Side-chain swaps in an antibody Fv against a Segatella copri glycosyltransferase

Target, a Segatella copri glycosyltransferase (possibly one domain of it): MEKKKEEVTELTDYKWFCFNGEPFMMYVSHDNAEHATTDFFDMNYNRLPLRMKDPNSDNPPAKPKEFEEMREYAKVLSRHIPFLRVDFYVISHKVYFGELTFFHNAGFCKVKPDKWNIKLGKLVKL

Starting antibody Fv: VH: EVQLQQSGPELVKPGASVKISCKASGYTSNNFKMNWVKQSHGKNLEWIGLIYFLIGFARYNQKFKGKATLTVDKSSRTAYMELLSLTSEDSAVYYCARPYNLMPYLSVWGAGTTVTVSS VL: DIQMTQTTSSLSASLGDRVTISCRASQDIMGNLHWYQQKPDGTVNLLIFYASNLQSGVPSRFSGSGSGTDYSLTISNLEQEDIATYFCQQKLDRPSTFGGGTKLEIK

Computed backbone of the complex, before any changes:
Amino acid sequence: MEKKKEEVTELTDYKWFCFNGEPFMMYVSHDNAEHATTDFFDMNYNRLPLRMKDPNSDNPPAKPKEFEEMREYAKVLSRHIPFLRVDFYVISHKVYFGELTFFHNAGFCKVKPDKWNIKLGKLVKL
Amino acid sequence: EVQLQQSGPELVKPGASVKISCKASGYTSNNFKMNWVKQSHGKNLEWIGLIYFLIGFARYNQKFKGKATLTVDKSSRTAYMELLSLTSEDSAVYYCARPYNLMPYLSVWGAGTTVTVSS
Amino acid sequence: DIQMTQTTSSLSASLGDRVTISCRASQDIMGNLHWYQQKPDGTVNLLIFYASNLQSGVPSRFSGSGSGTDYSLTISNLEQEDIATYFCQQKLDRPSTFGGGTKLEIK
């Protein structure tokens, strides 16, 4: 049947950082009309102590029901790619592909504290 | 093949608003981001923003917040950009552009819509 | 914002020449650098994506290279139809930004 249509005023992006078929962490961005927050999670949905330019949320977002579905898609899409970010968004419990971003090297993410930039760099194997 | 048809040239008075269109044709999904780009004086390209065509959510370059409003009409497969409170600095060619697939780069461009703001 | 700089705004060369157009980012953009050709009539075409990948249908005399902050577009064996303005774009971080363009003329 036809999917229902709803106006979306907020968007939650799920950005999966993957190294040769291995998702390592997931970056959640929640955006509304006024501001955005970002939070990083490991594959067990533990919040990681790092940020980018947007502030962390005061209330960490709950694990989406679609987490494992997105993880499986990210695994398949990132096979044989040294470093890939796979973006999804979820509307009415349906996963949509957002974007694929390929990175040449390990220094892609300017996160704080800097030890995370180094750790991510060591995951890239050419 | 995916093609983008933009509406024709606009001559408008200062202080008015204008709404230009970009119709997507060809066999492709509606799950893409339509981008809008301003070109001033045939030289500088500036990214205005994008809209998720499937859901109508827009993201803007901060420079263009309050100036540009992006919308979509899925039934006609058309994206719109409205420019408000026009001044001579808004005179430019405006392009719509989109990726072909899930990639971020802009592989498909419209022909551009010239907006001329006359005093 | 990430600034993109094309220091050469205009370039003149002869048919058959090899030219290189430079593009520099204000920070590491990790190969998220794309090249576009704008013909004199305003038509815009994608040439190179992710620094070095040739778009389908683009002649092999076009090539791209670079990493980090420094990128270049090379056109070998210049032809008349290569008269255009060439723009680089980063699409790593919002807002996406373009270089100022390099206009290529055949003398």

The site comprised target strand residues within L11–K15 and F83–F103, together with Y27 and loops around V8–E10, K53 and H104–C109. Numbering runs sequentially along each chain shown. All structures and binding effects described here were computed rather than measured.

The first variant combined light-chain G31H+L92V, where G31 had grazed target H104 and L92 had grazed target F103. Predicted affinity was flat, and the starting design was kept. H31 packed against target H104, while V92 made no steady contact, leaving no apparent net benefit.

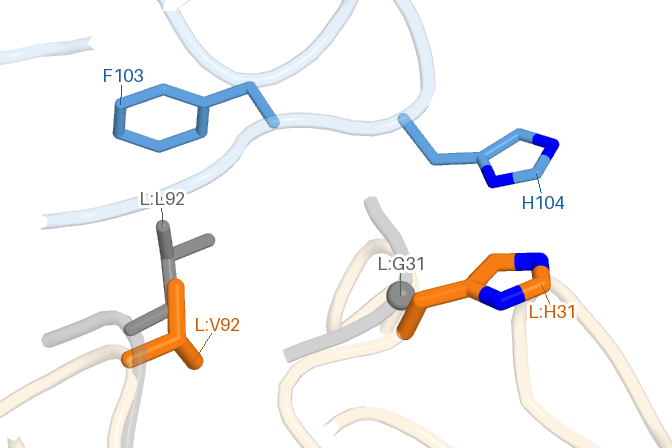
Light-chain G31H+L92V near target F103 and H104, with old side chains gray, new ones orange and target residues blue. Dashes in these pictures mark polar contacts in a single prediction; the description keeps to bonds found in a majority of the models.

Heavy-chain F57L replaced a ring that lay against target T9, E10, L11 and D31. Its predicted effect on binding was a reduction, and it was dropped. L57 kept all but D31. Heavy-chain I55 lost target V8 and Y89, and heavy-chain R59 lost its salt bridge to target D13 while gaining a hydrogen bond to the D31 backbone. The broad ring probably helped seat the whole CDR-H2 loop.

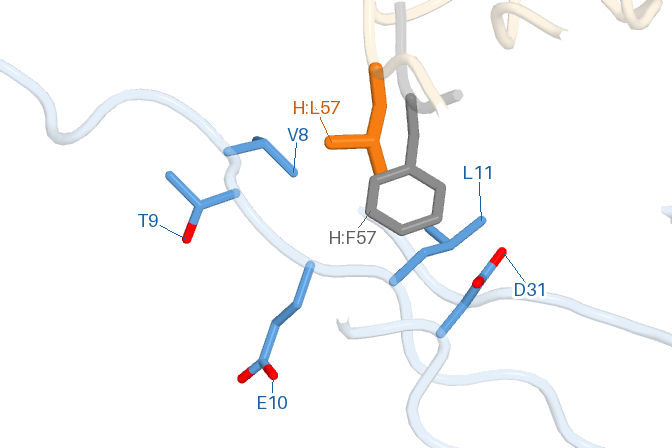
Heavy-chain F57L with target V8, T9, E10, L11 and D31.

Heavy-chain F57Y+L102R altered the same ring along with L102, which packed on target F97 and shared a backbone hydrogen bond with target L100. Predicted recognition of the target was far poorer, and the variant was discarded. It could not be placed with confidence. A charged arginine may have suited the nonpolar contact badly, but the added tyrosine hydroxyl could not be excluded as a cause.

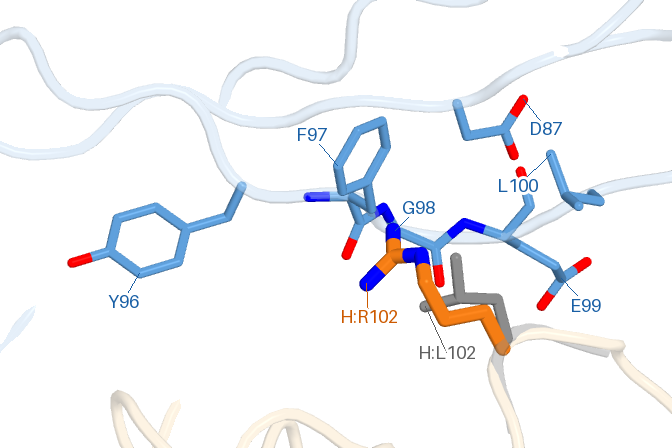
Heavy-chain L102R, laid onto the earlier design's pose, with target D87 and Y96–L100.

Heavy-chain N31W+light-chain N32E replaced two asparagines. The first hydrogen-bonded to target Y89 and the F97 backbone, and the second lightly touched target T101–F103. Predicted affinity went down, and neither swap was kept. No reliable binding geometry emerged. Tryptophan could not reproduce the small amide's bonding pattern, and glutamate brought charge toward an aromatic patch, so either may have contributed.

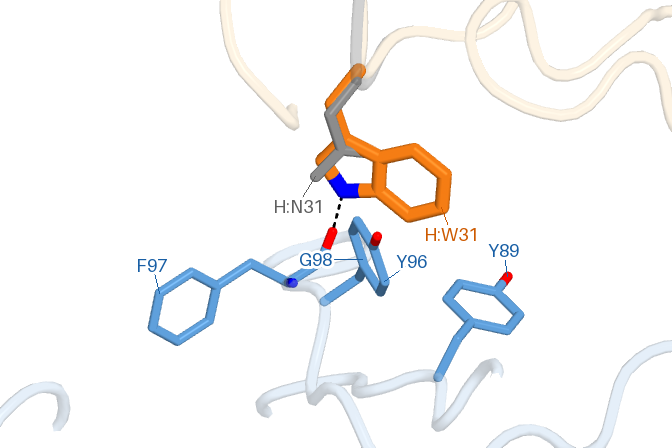
Heavy-chain N31W with target Y89, Y96, F97 and G98.

In light-chain M30F+L92F, the original M30 packed on target F103 and G107 and bonded backbone to backbone with H104, while L92 grazed F103. The modelled effect on binding was neutral, so the starting design stood. F30 retained only target G107, and F92 brushed F108 and K110. Light-chain Y50 gained packing on target H104 but lost its bond to the L100 backbone. The rings seemed to redistribute contact without improving it.

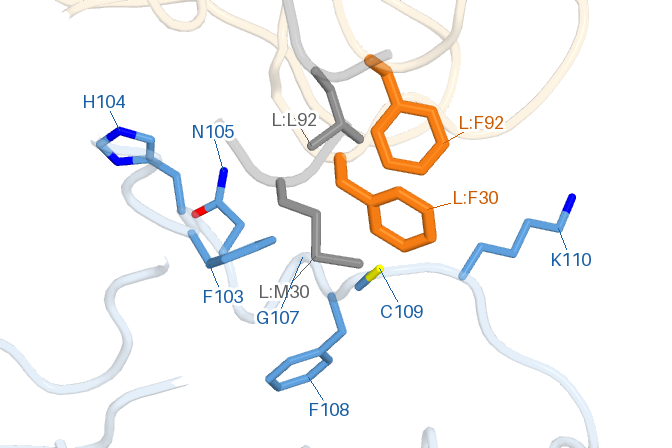
Light-chain M30F+L92F with target F103–N105 and G107–K110.

Heavy-chain K33H+L102F replaced the lysine paired with target E99 and the leucine resting on target F97. Predicted recognition was far poorer, and the pair was rejected. The complex had no dependable pose. Histidine, shorter and mostly uncharged, would be unlikely to keep the salt bridge, and phenylalanine may have crowded the strand. The two effects were not separated.

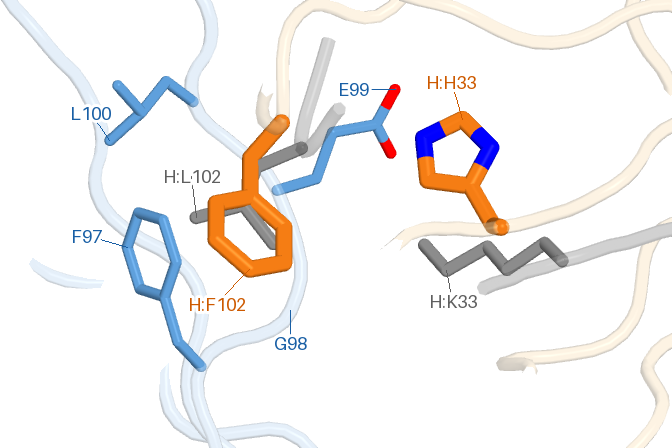
Heavy-chain K33H+L102F with target F97, G98, E99 and L100.

Light-chain Y50E+P95V changed a tyrosine that packed on target F102 and hydrogen-bonded to the L100 and F102 backbones, plus a proline with no steady contact. Predicted affinity went up, and this became the best design so far. E50 kept only the F102 packing, and V95 made no lasting contact. The gains lay in CDR-L3, where light-chain K91 paired with target E99, the L92 backbone bonded to target R85, and D93 paired with target K15. Removing the proline may have let that loop settle differently, although neither swap was tested alone.

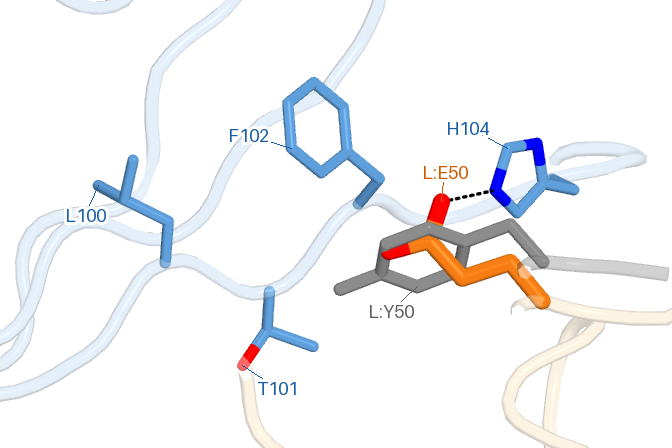
Light-chain Y50E with target L100, T101, F102 and H104.

Light-chain D93N+R94Y removed two charges. D93 had held target K15 by a salt bridge and Y27 by a hydrogen bond, and R94 had engaged target D54 and S29 likewise. Judged against the best design so far, the predicted effect was neutral, and the pair was not adopted. N93 only skimmed target K15, Y27 and R85, and Y94 skimmed D31. The contacts did not explain why these losses cost so little.

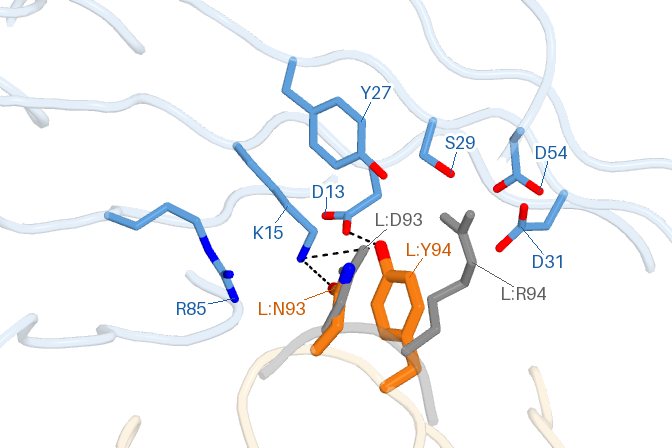
Light-chain D93N+R94Y with target D13, K15, Y27, S29, D31, D54 and R85.

Light-chain N32Q lengthened an amide that by then hydrogen-bonded to the target F102 backbone. Predicted recognition was better, and the swap was carried forward. Q32 kept that bond and added packing on target T101 and F103. Light-chain M30 gave up its backbone bond to target H104 and reached L123, while light-chain E50 moved from target F102 to H104. The extra methylene probably filled space along the strand while preserving an uncharged bonding group.

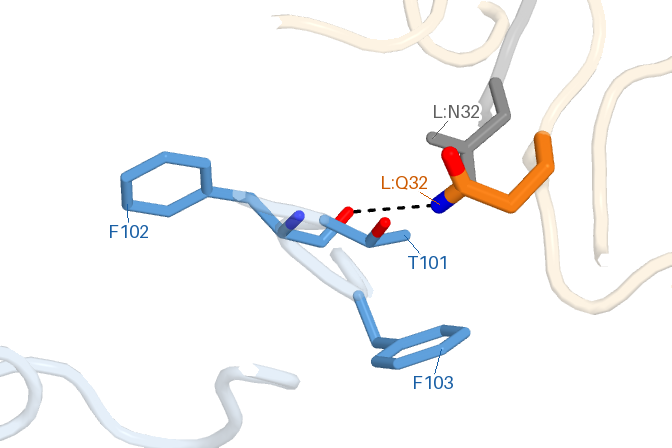
Light-chain N32Q with target T101, F102 and F103.

In light-chain D28E+L92V, the original D28 had no steady contact, while L92 packed on target L123 and bonded through its backbone to R85. Computed affinity was flat, and neither swap was retained. E28 brushed target N105 and F108, and V92 kept the R85 bond and packed on C109. Light-chain M30 exchanged target L123 for C109 and regained its H104 backbone bond, while light-chain E50 lost a hydrogen bond to H104. These trades apparently balanced.

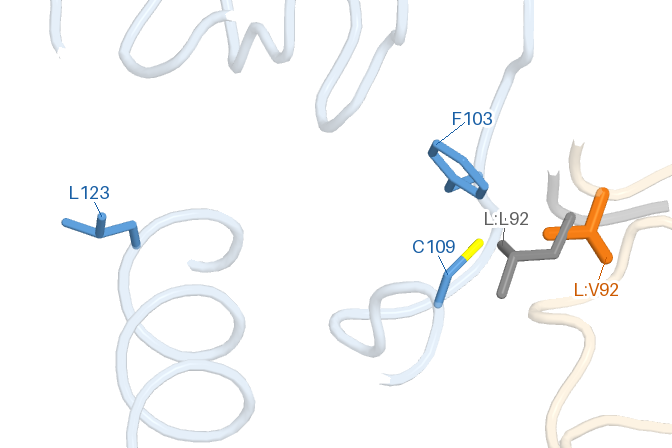
Light-chain L92V with target F103, C109 and L123.

Heavy-chain I55V+light-chain R94D changed an isoleucine packed on target V8, Y89 and I91 and an arginine paired with target D31 and D54. The predicted effect on binding was an improvement, and both swaps entered the best design so far. V55 kept only Y89. D94 formed a salt bridge with target K15, though it also sat near the like-charged D13. Heavy-chain Y52 gained a hydrogen bond to target D13, and heavy-chain F57 left target D31. The new polar contacts may have outweighed the losses, but neither swap could be credited alone.

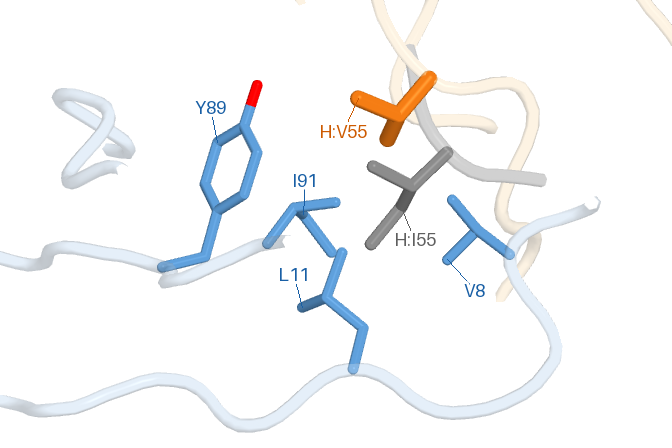
Heavy-chain I55V with target V8, L11, Y89 and I91.

Heavy-chain Y52R+M103L replaced that tyrosine, which also packed on target L11 and Y89, and a methionine lying on target L100 and F102. Predicted recognition was poorer, and the variant was set aside. R52 kept the packing and formed a salt bridge with target D13, but L103 made only glancing contact with E99, L100 and F102. Light-chain D94 lost target K15 and approached the acidic E99. The new salt bridge apparently could not offset looser packing and charge repulsion.

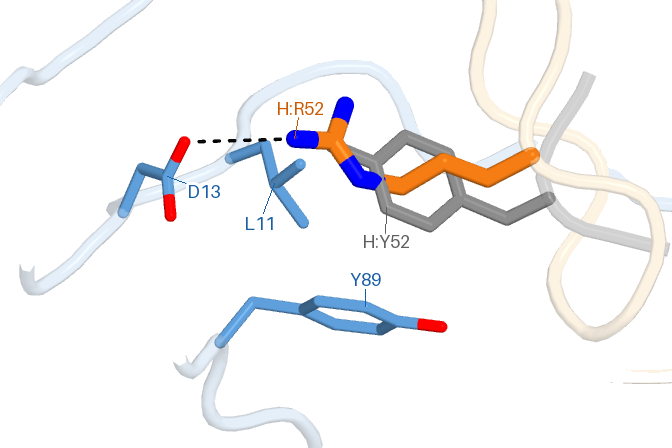
Heavy-chain Y52R with target L11, D13 and Y89.

Heavy-chain Y52W+light-chain D93S changed the tyrosine bonded to target D13 and the aspartate bonded to target K15 and Y27. Predicted affinity fell sharply, and the pair was discarded. W52 packed on target L11, Y89, I91 and Y96 but lacked the D13 bond, and S93 merely grazed R85. Heavy-chain K33 displaced heavy-chain N31 as the partner of target Y89, and heavy-chain L102 lost target F97. Polar anchoring had probably weakened in both chains.

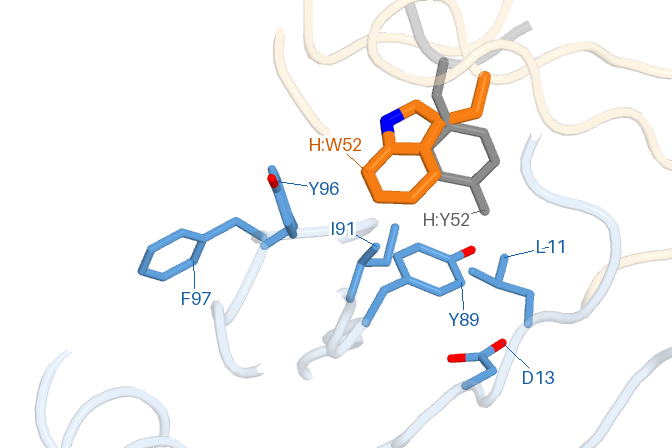
Heavy-chain Y52W with target L11, D13, Y89, I91, Y96 and F97.

Heavy-chain Y52W alone replaced the same tyrosine on target L11, Y89 and D13. Its predicted effect was a reduction, and it was not kept. W52 again spread onto target I91 and Y96 and lost D13. Heavy-chain K33 again took target Y89 from heavy-chain N31, this time losing its E99 salt bridge. The larger ring seemed to gain packing at the expense of polar bonds. The steeper fall in the preceding variant suggested that light-chain D93S had added its own cost.

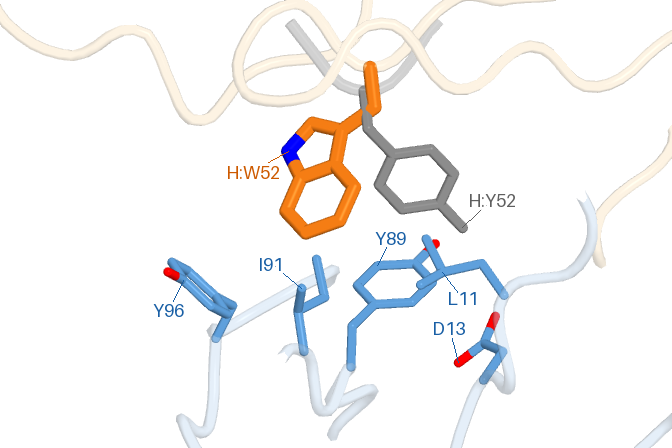
Heavy-chain Y52W with target L11, D13, Y89, I91 and Y96.

Light-chain L92M replaced a leucine then packed on target F103 and C109, its backbone bonded to R85. Predicted recognition was poorer, and leucine stayed. M92 kept F103 and R85 but lost C109. Heavy-chain F57 regained target D31, while light-chain D94 again left target K15 and neared E99. Since valine and phenylalanine had been tolerated at 92 in earlier pairs, the cost may have come from this shift in charges more than from a strict need for leucine.

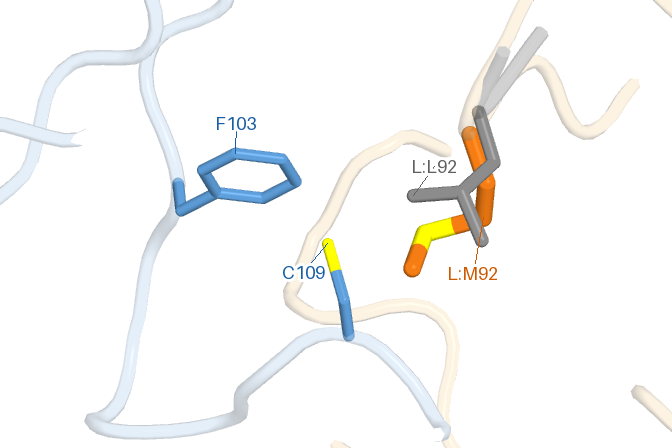
Light-chain L92M with target F103 and C109.

Light-chain M30H+E50H replaced a methionine nestled among target F83, F103, F108 and C109 and a glutamate that packed on and hydrogen-bonded to target H104. Predicted affinity went down, and both swaps were dropped. H30 lay on target G107 and F108, bonding to the F108 backbone, and H50 packed on F102. Withdrawal from the nonpolar cluster or loss of the H104 contact could each have been responsible.

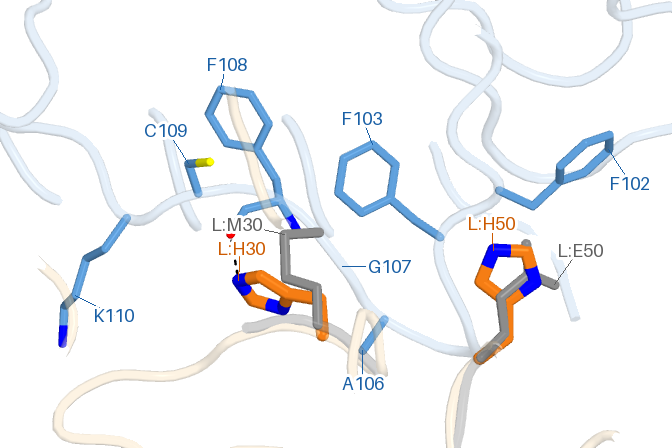
Light-chain M30H+E50H with target F102, F103 and A106–K110.

The best design overall carried heavy-chain I55V and light-chain N32Q+Y50E+R94D+P95V. It was predicted to bind far better than the start, with a confidently modelled interface.

Final design: VH: EVQLQQSGPELVKPGASVKISCKASGYTSNNFKMNWVKQSHGKNLEWIGLIYFLVGFARYNQKFKGKATLTVDKSSRTAYMELLSLTSEDSAVYYCARPYNLMPYLSVWGAGTTVTVSS VL: DIQMTQTTSSLSASLGDRVTISCRASQDIMGQLHWYQQKPDGTVNLLIFEASNLQSGVPSRFSGSGSGTDYSLTISNLEQEDIATYFCQQKLDDVSTFGGGTKLEIK

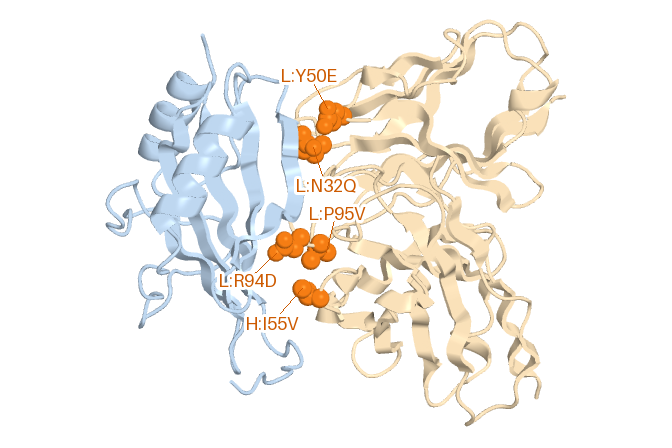
The whole final complex, with the target pale blue, the binder pale orange and side chains that differ from the start as orange spheres.

Along the target's F97–F103 strand, the predictions favored backbone hydrogen bonds flanked by close packing. Light-chain Q32, the only swap to improve predicted binding alone, supplied both through its long, uncharged amide. Heavy-chain L102 and M103 provided aliphatic packing, heavy-chain N31 a small amide for target F97 and Y89, and the lysines at heavy-chain 33 and light-chain 91 countered target E99. Around target V8–D13, the preference was for aromatic rings, with phenylalanine at heavy-chain 57 and a hydrogen-bonding tyrosine at heavy-chain 52. The favored design also offered acids at light-chain 93 and 94 to target K15, glutamate at light-chain 50 to target H104, and nonpolar light-chain M30 and L92 to target F103 and C109, although several of these positions tolerated paired changes.

The predictions disfavored leucine at heavy-chain 57, tryptophan at heavy-chain 52 and methionine at light-chain 92. Variants that placed charge or bulk at heavy-chain 102, or changed heavy-chain N31 or K33, also fared badly, though always with a second swap present. Added packing was generally not favored when it displaced neighboring polar bonds, nor were changes that brought light-chain D94 close to target E99.